# A nanobody against dephospho-CoA kinase

The surface this nanobody covers on dephospho-CoA kinase from Actinomycetes is made of helices and loops, with nonpolar side chains lying among charged ones. All structures and binding effects described here are computed, not measured.

Target sequence: MLRMGLTGGIGSGKSTVAGLLAARGAWIVDADRIAREVVEPGTPGLAAVVEAFGPGVLTAEGTLDRPALAAIVFADPAARATLDGIVHPLVRARAAEVVAAAPPDAVVVQDVPLLVETGQAASYDLVLVVETDPETRVRRLVQRGLTEDDARARIAAQATDEQRRAVADVVLDNSGTAAELEAQVERFWAERVAPALR

Starting nanobody: ELQLVESGGGLVQAGGSLTVSCAASGFTVSTSLLGWSRQAPGKERELVAAISGPVHTNYADTVKGRFTISRDNAKNTLYLQMNSLKPEDTAMYYCAKAYIHLFLLKYYWGQGTQVTVSG

Here is the predicted structure of the unmutated complex.
């Protein structure tokens, strides 16, 4: 089993790279999706969050009211620690289950948007970073509904390209065409992934 | 250019009232997670109040019933109305915007405005 960490800044096109890797047979583990999954209706995670913070953190539909919870943890560092103490073990356990379900010879790609910020680089055999020029990232975020200034603020809140490069084994540049990105993924796979499968 | 500029601090008698404001530029207050924190000399910064989305507010127990957080979307400004002020409310008051992912919380802080409650 080859375990890769995939990361990149907001608006870098990391999901496009994950799709290209999946098309080549990689087993994709999405940490953000898992984090949402563990607190969906009917889960022990949501039940624990409601027990800790009260029913006011639920929408009328019984889903997690993320704005309500965000206001609670913003105002109270102890509440943040309580939330992290509930969610982090559940995410870790669910991610381990997904990895364990993969074939023994699988290439497993863990999609971790905040890999650098959370200090997870050492957990992987390879760290793959997706980069895109700042102005392209801003344009993509604006197209998704952010203001330009909010997009820039979110980019500035994350690790810098230099910080990501410091832990990267491979950097993919998504500032060009889709064909150029795909060629980089093909080269990466042939050079770093295919040899490791043998 | 994201900016948060606090104003309206000053000296007030115990039992009095004061409104501090935070003018925001470079982002829209109506869609943001915003809040107020305070720091007294020699103490850690503590949370005062937060507002998220259109209706969600939260307050520290020490200010509940006395302080009200609000915003004016037309002026792109966050407010803290402080009533029944006590000497222990004396602190530098900071406006903040947060970026929150479920496992990561980052703050952008203003420069602060001093509130002094004489008693």

Each design makes one substitution in the binder and is compared with the baseline, the best design so far. Initially, that is the starting nanobody.

## The CDR3 and CDR2 contacts

Would F103E, in CDR3, tighten or loosen the predicted grip on the target?

Result: Loosen it. Binder F103 rests against target H88 and V91, whereas the glutamate design cannot be placed reliably. Putting a charge where an aromatic ring makes nonpolar contact is probably costly.

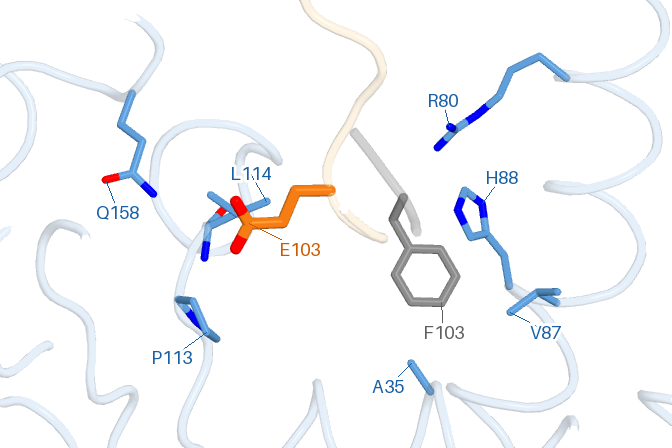
F103E overlaid on the earlier pose, with the old side chain gray, the new one orange and target residues, including V87 and H88, blue. Throughout, dashed lines are the polar contacts of just the one model drawn; the discussion ignores those that don't recur across predictions.

Is the S52T design, altered in CDR2, predicted to retain less affinity than the baseline?

Result: Yes, it retains less. Binder S52 hydrogen-bonds to the backbone of target P67 and fits against P67 and A71. Threonine keeps the hydroxyl but yields no dependable binding mode, so its extra methyl may crowd this helix.

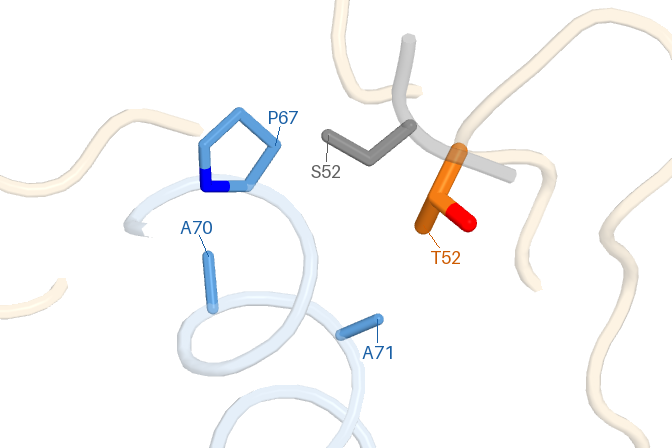
S52T beside target P67, A70 and A71.

Does Y99L, in CDR3, show enhanced predicted affinity over the baseline?

Result: No, comparable, so the baseline stays. Tyrosine lies against target R154, while leucine meets A157 and Q158 in a shifted pose. Among other changes, binder L102 trades target R80 and V87 for D32 and R36. The gains and losses may cancel.

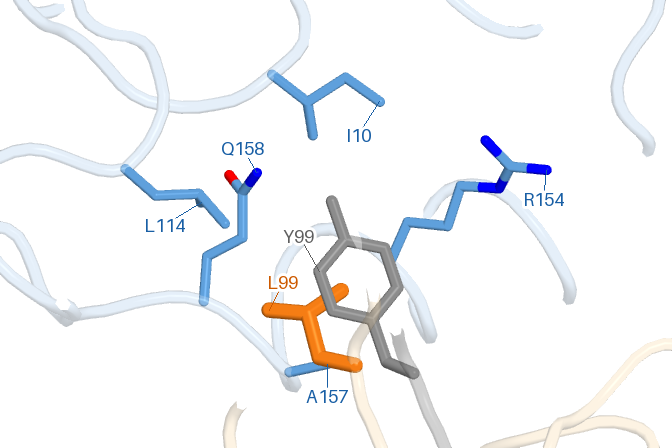
Y99L with target residues including R154, A157 and Q158.

Would A96Y, at the base of CDR3, tighten or loosen the modelled grip?

Result: Loosen it. Binder A96 only grazes target F74, and with tyrosine the model finds no convincing complex. There may be too little room for a ring here.

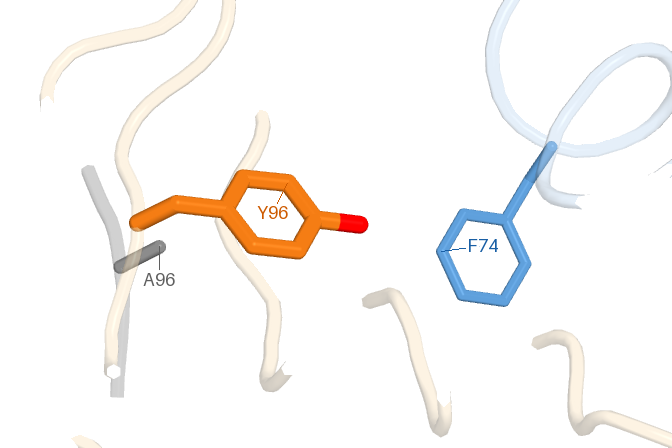
A96Y near target F74.

Is the S52M design expected to retain less affinity than the baseline?

Result: Yes, it retains less. Methionine lacks the hydroxyl that links this CDR2 position to the backbone of target P67, and the binder's placement becomes uncertain. Both methionine and threonine are larger than serine, which suggests a tight space.

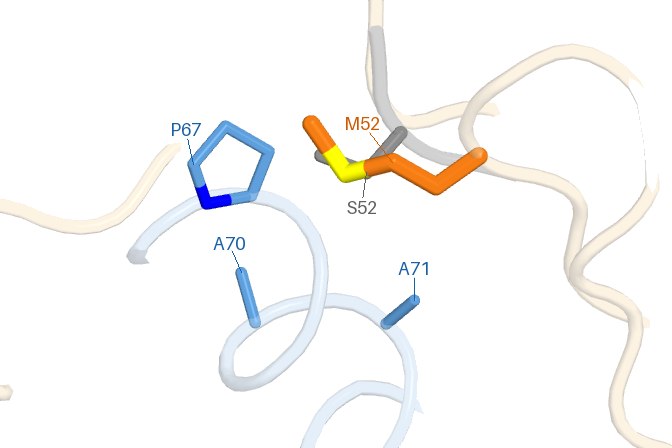
S52M beside target P67, A70 and A71.

Does H56V, also in CDR2, enhance the computed affinity?

Result: No, it diminishes it. Binder H56 hydrogen-bonds to target D65 and leans on P67 and A68. The valine design has no trustworthy pose, plausibly because a short hydrocarbon side chain cannot replace that polar link.

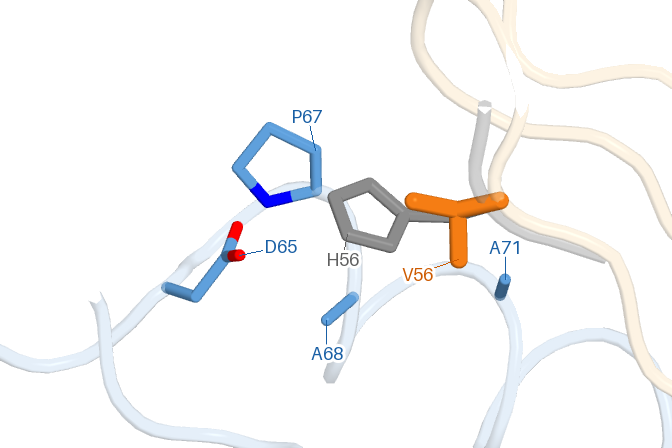
H56V overlaid on the earlier pose, with target D65, P67, A68 and A71.

## CDR1 and the middle of CDR3

Would L34Y, in CDR1, tighten or loosen the predicted grip?

Result: Loosen it. Binder L34 makes only glancing contact with target F74, and the tyrosine design does not settle into a reliable pose. So faint a contact does not explain the loss.

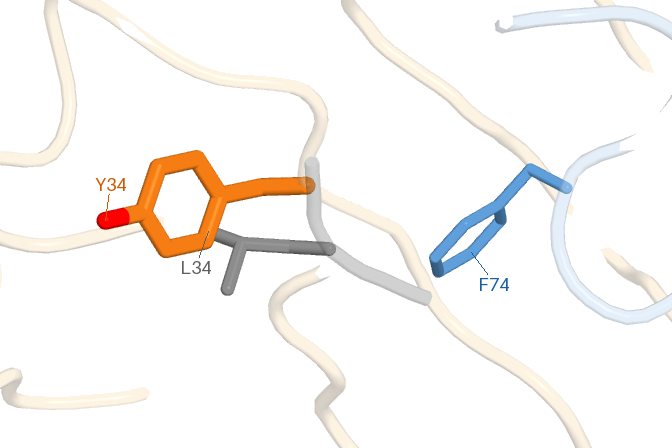
L34Y near target F74.

Is the F103I design predicted to retain less affinity than the baseline?

Result: Yes, it retains less. Isoleucine replaces the CDR3 ring that meets target H88 and V91, and no credible complex emerges. Since glutamate also loses ground here, the size and flat shape of phenylalanine seem to matter beyond its nonpolar character.

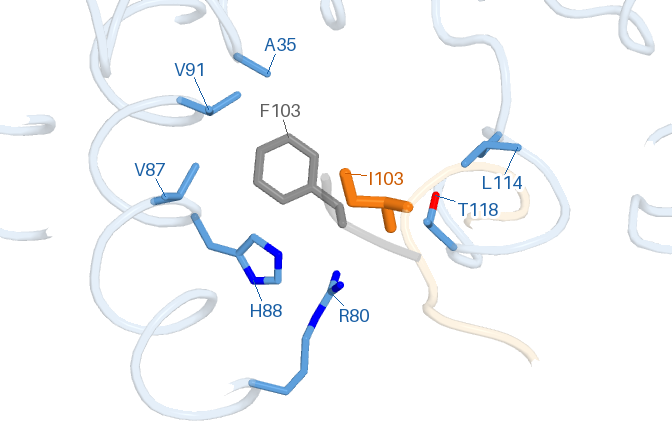
F103I overlaid on the earlier pose, with target residues including V87, H88 and V91.

Does K106T, in CDR3, show enhanced predicted affinity over the baseline?

Result: Yes, greatly enhanced, and this design becomes the baseline. Lysine hardly reaches target A157, whereas threonine sits against it. Binder Y99 also gains A157, L2 meets target A153, and N58 adds a hydrogen bond to the backbone of target I72. Binder L47 and L102 lose some contacts. A compact, uncharged residue may let CDR3 seat better on this alanine-rich helix.

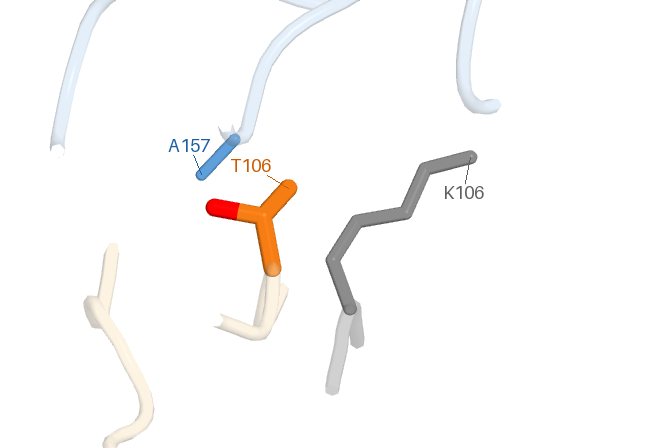
K106T beside target A157.

## Along the target's helices

Would N58M, in CDR2, tighten or loosen the modelled grip?

Result: Loosen it, by a lot. Binder N58 nestles against target A71 and I72 and hydrogen-bonds to their backbone. Methionine touches target A75 instead, while binder A50, S52 and H56 each lose packing. The amide probably helps hold CDR2 in register along the helix.

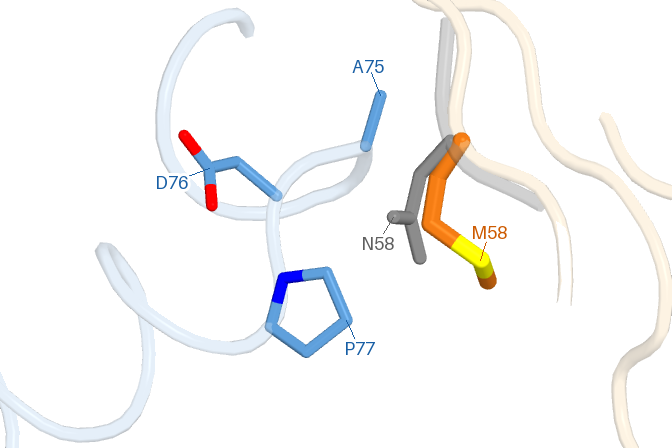
N58M, with the old binder overlaid on the new pose, near target A75, D76 and P77.

Is the Y108V design, altered at the end of CDR3, expected to retain less affinity?

Result: No, it retains about the same, and the baseline stays. Either side chain only brushes target A153. Binder Y99 loses target A157 and binder L104 loses target T118, apparently at little cost.

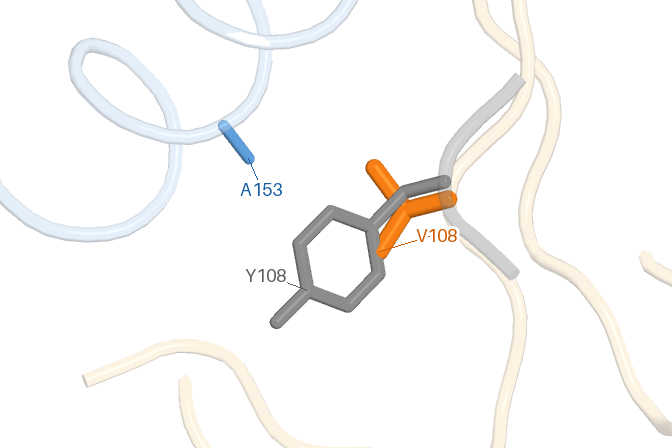
Y108V near target A153.

Does L102E, in CDR3, enhance the computed affinity?

Result: No, it diminishes it. Binder L102 lies against target D32 and R36. Glutamate forms salt bridges with target R36 and R66 but brings its negative charge close to D32, and CDR2 loses packing against target P67 and A71. Repulsion and that loosening may outweigh the new bridges.

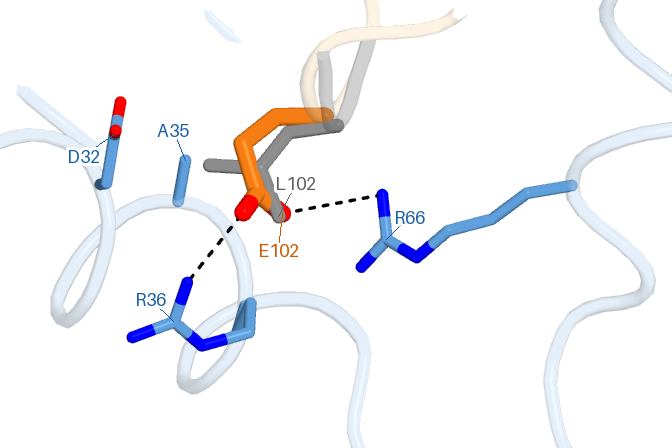
L102E among target D32, A35, R36 and R66.

## Around target F74 and A70

Would L34Y tighten or loosen the predicted grip now that the baseline carries K106T?

Result: Neither, likely, so it is not kept. Both side chains only skim target F74. Binder L2, F27 and L33 gain contacts, while binder E1 loses its backbone hydrogen bond to target D149. The same substitution sets back the starting nanobody, so its effect appears to depend on the surrounding sequence.

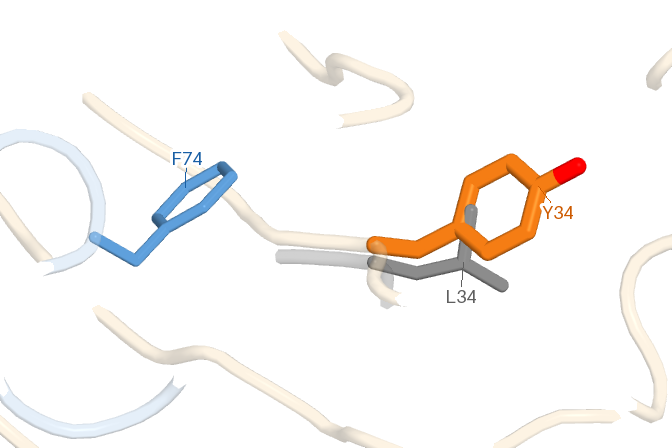
L34Y beside target F74.

Is the I100S design, altered in CDR3, predicted to retain less affinity than the baseline?

Result: No, it holds more and becomes the baseline. Binder I100 touches target A70, while serine has no lasting target contact, and binder Y108 now rests on target A153. A smaller, polar residue may let the loop settle, though the contacts alone do not establish why.

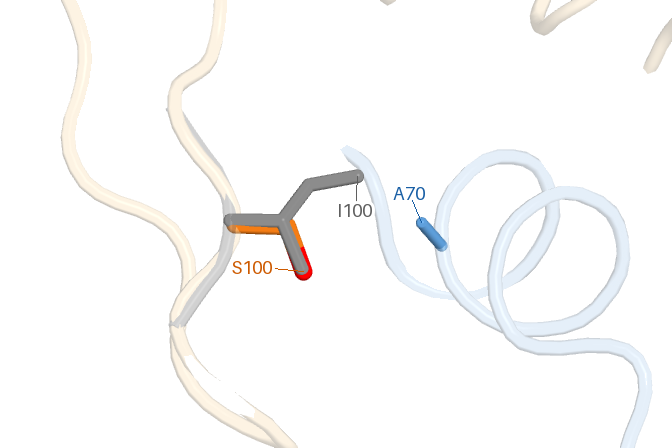
I100S near target A70.

## The acidic patch at target D149 and D150

Does G26K, in CDR1, show enhanced predicted affinity over the baseline?

Result: Yes, enhanced, and it is carried forward. Glycine scarcely touches target T147, D149 and D150. Lysine lies along D149 and forms a salt bridge with it, so reach and complementary charge probably account for the gain.

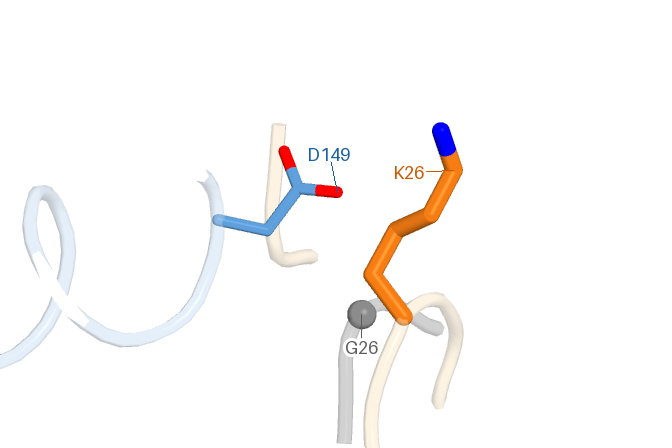
G26K beside target D149.

Would Y99S, in CDR3, tighten or loosen the modelled grip?

Result: Loosen it sharply. In this baseline, binder Y99 hydrogen-bonds to target D150 and spreads over D150, A153, R154 and A157. Serine holds none of these, and framework residues E1 and L47 lose hydrogen bonds too. With leucine tolerated in the starting nanobody, bulk seems more important here than a hydroxyl.

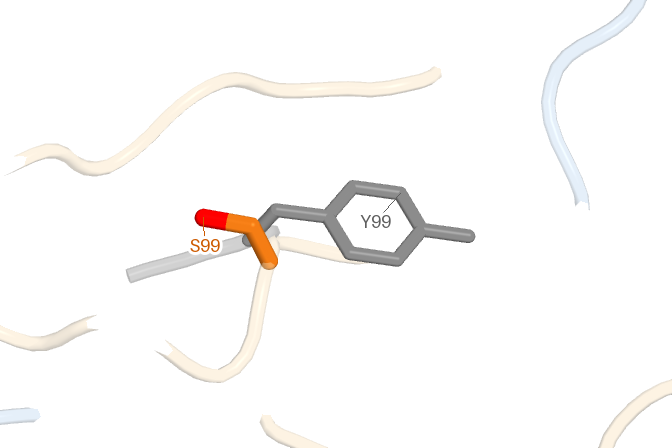
Y99S, with the old binder overlaid on the new pose and no target residue close enough to draw.

## Where CDR1 faces target F74

Is the G35Y design expected to retain less affinity than the baseline?

Result: Yes, far less. Binder G35 has only marginal contact with target F74. Tyrosine presses against it, but the pose shifts: binder L33 leaves target A70 and F74, and binder L47 loses its backbone hydrogen bond with target A75. The ring probably wedges apart surfaces that already fit.

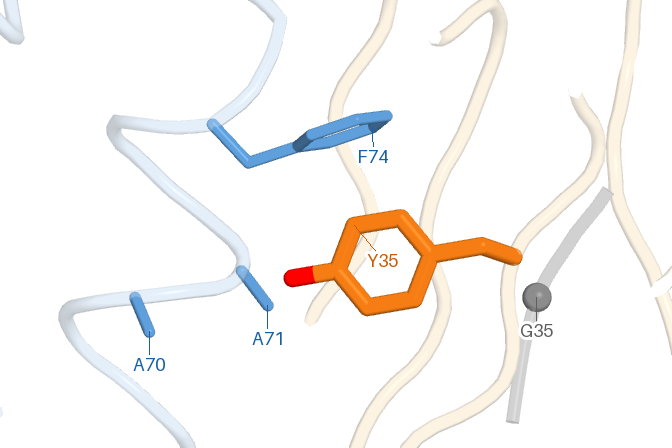
G35Y with target A70, A71 and F74.

## The whole interface

The best design combines K106T, I100S and G26K. It is predicted to bind far better than the starting nanobody, and its interface is modelled with confidence.

Final sequence: ELQLVESGGGLVQAGGSLTVSCAASKFTVSTSLLGWSRQAPGKERELVAAISGPVHTNYADTVKGRFTISRDNAKNTLYLQMNSLKPEDTAMYYCAKAYSHLFLLTYYWGQGTQVTVSG

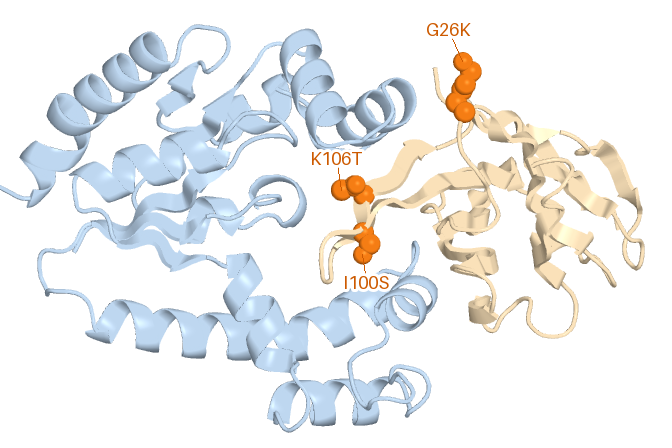
The final complex, with the target pale blue, the binder pale orange and the side chains from G26K, I100S and K106T as orange spheres.

The predictions favor a binder that surrounds target F74 with nonpolar and aromatic side chains, here L33, L47, A50, A98, L105 and Y107. Nearby, they favor small or polar CDR2 residues: S52 and N58 hydrogen-bond to the target's backbone, and H56 to target D65.

In CDR3, they favor phenylalanine at 103, which in the final design sits among target A35, V39, L64, L69, L83 and V87. They also favor a large side chain at 99, compact threonine at 106 and serine over isoleucine at 100. In CDR1, lysine at 26 complements target D149.

The predictions argue against adding bulk at binder positions 35, 52 and 96, removing the hydrogen-bonding groups at 56 and 58, and placing an acid at 102 beside target D32. A new contact seems most useful when it leaves the main existing ones in place.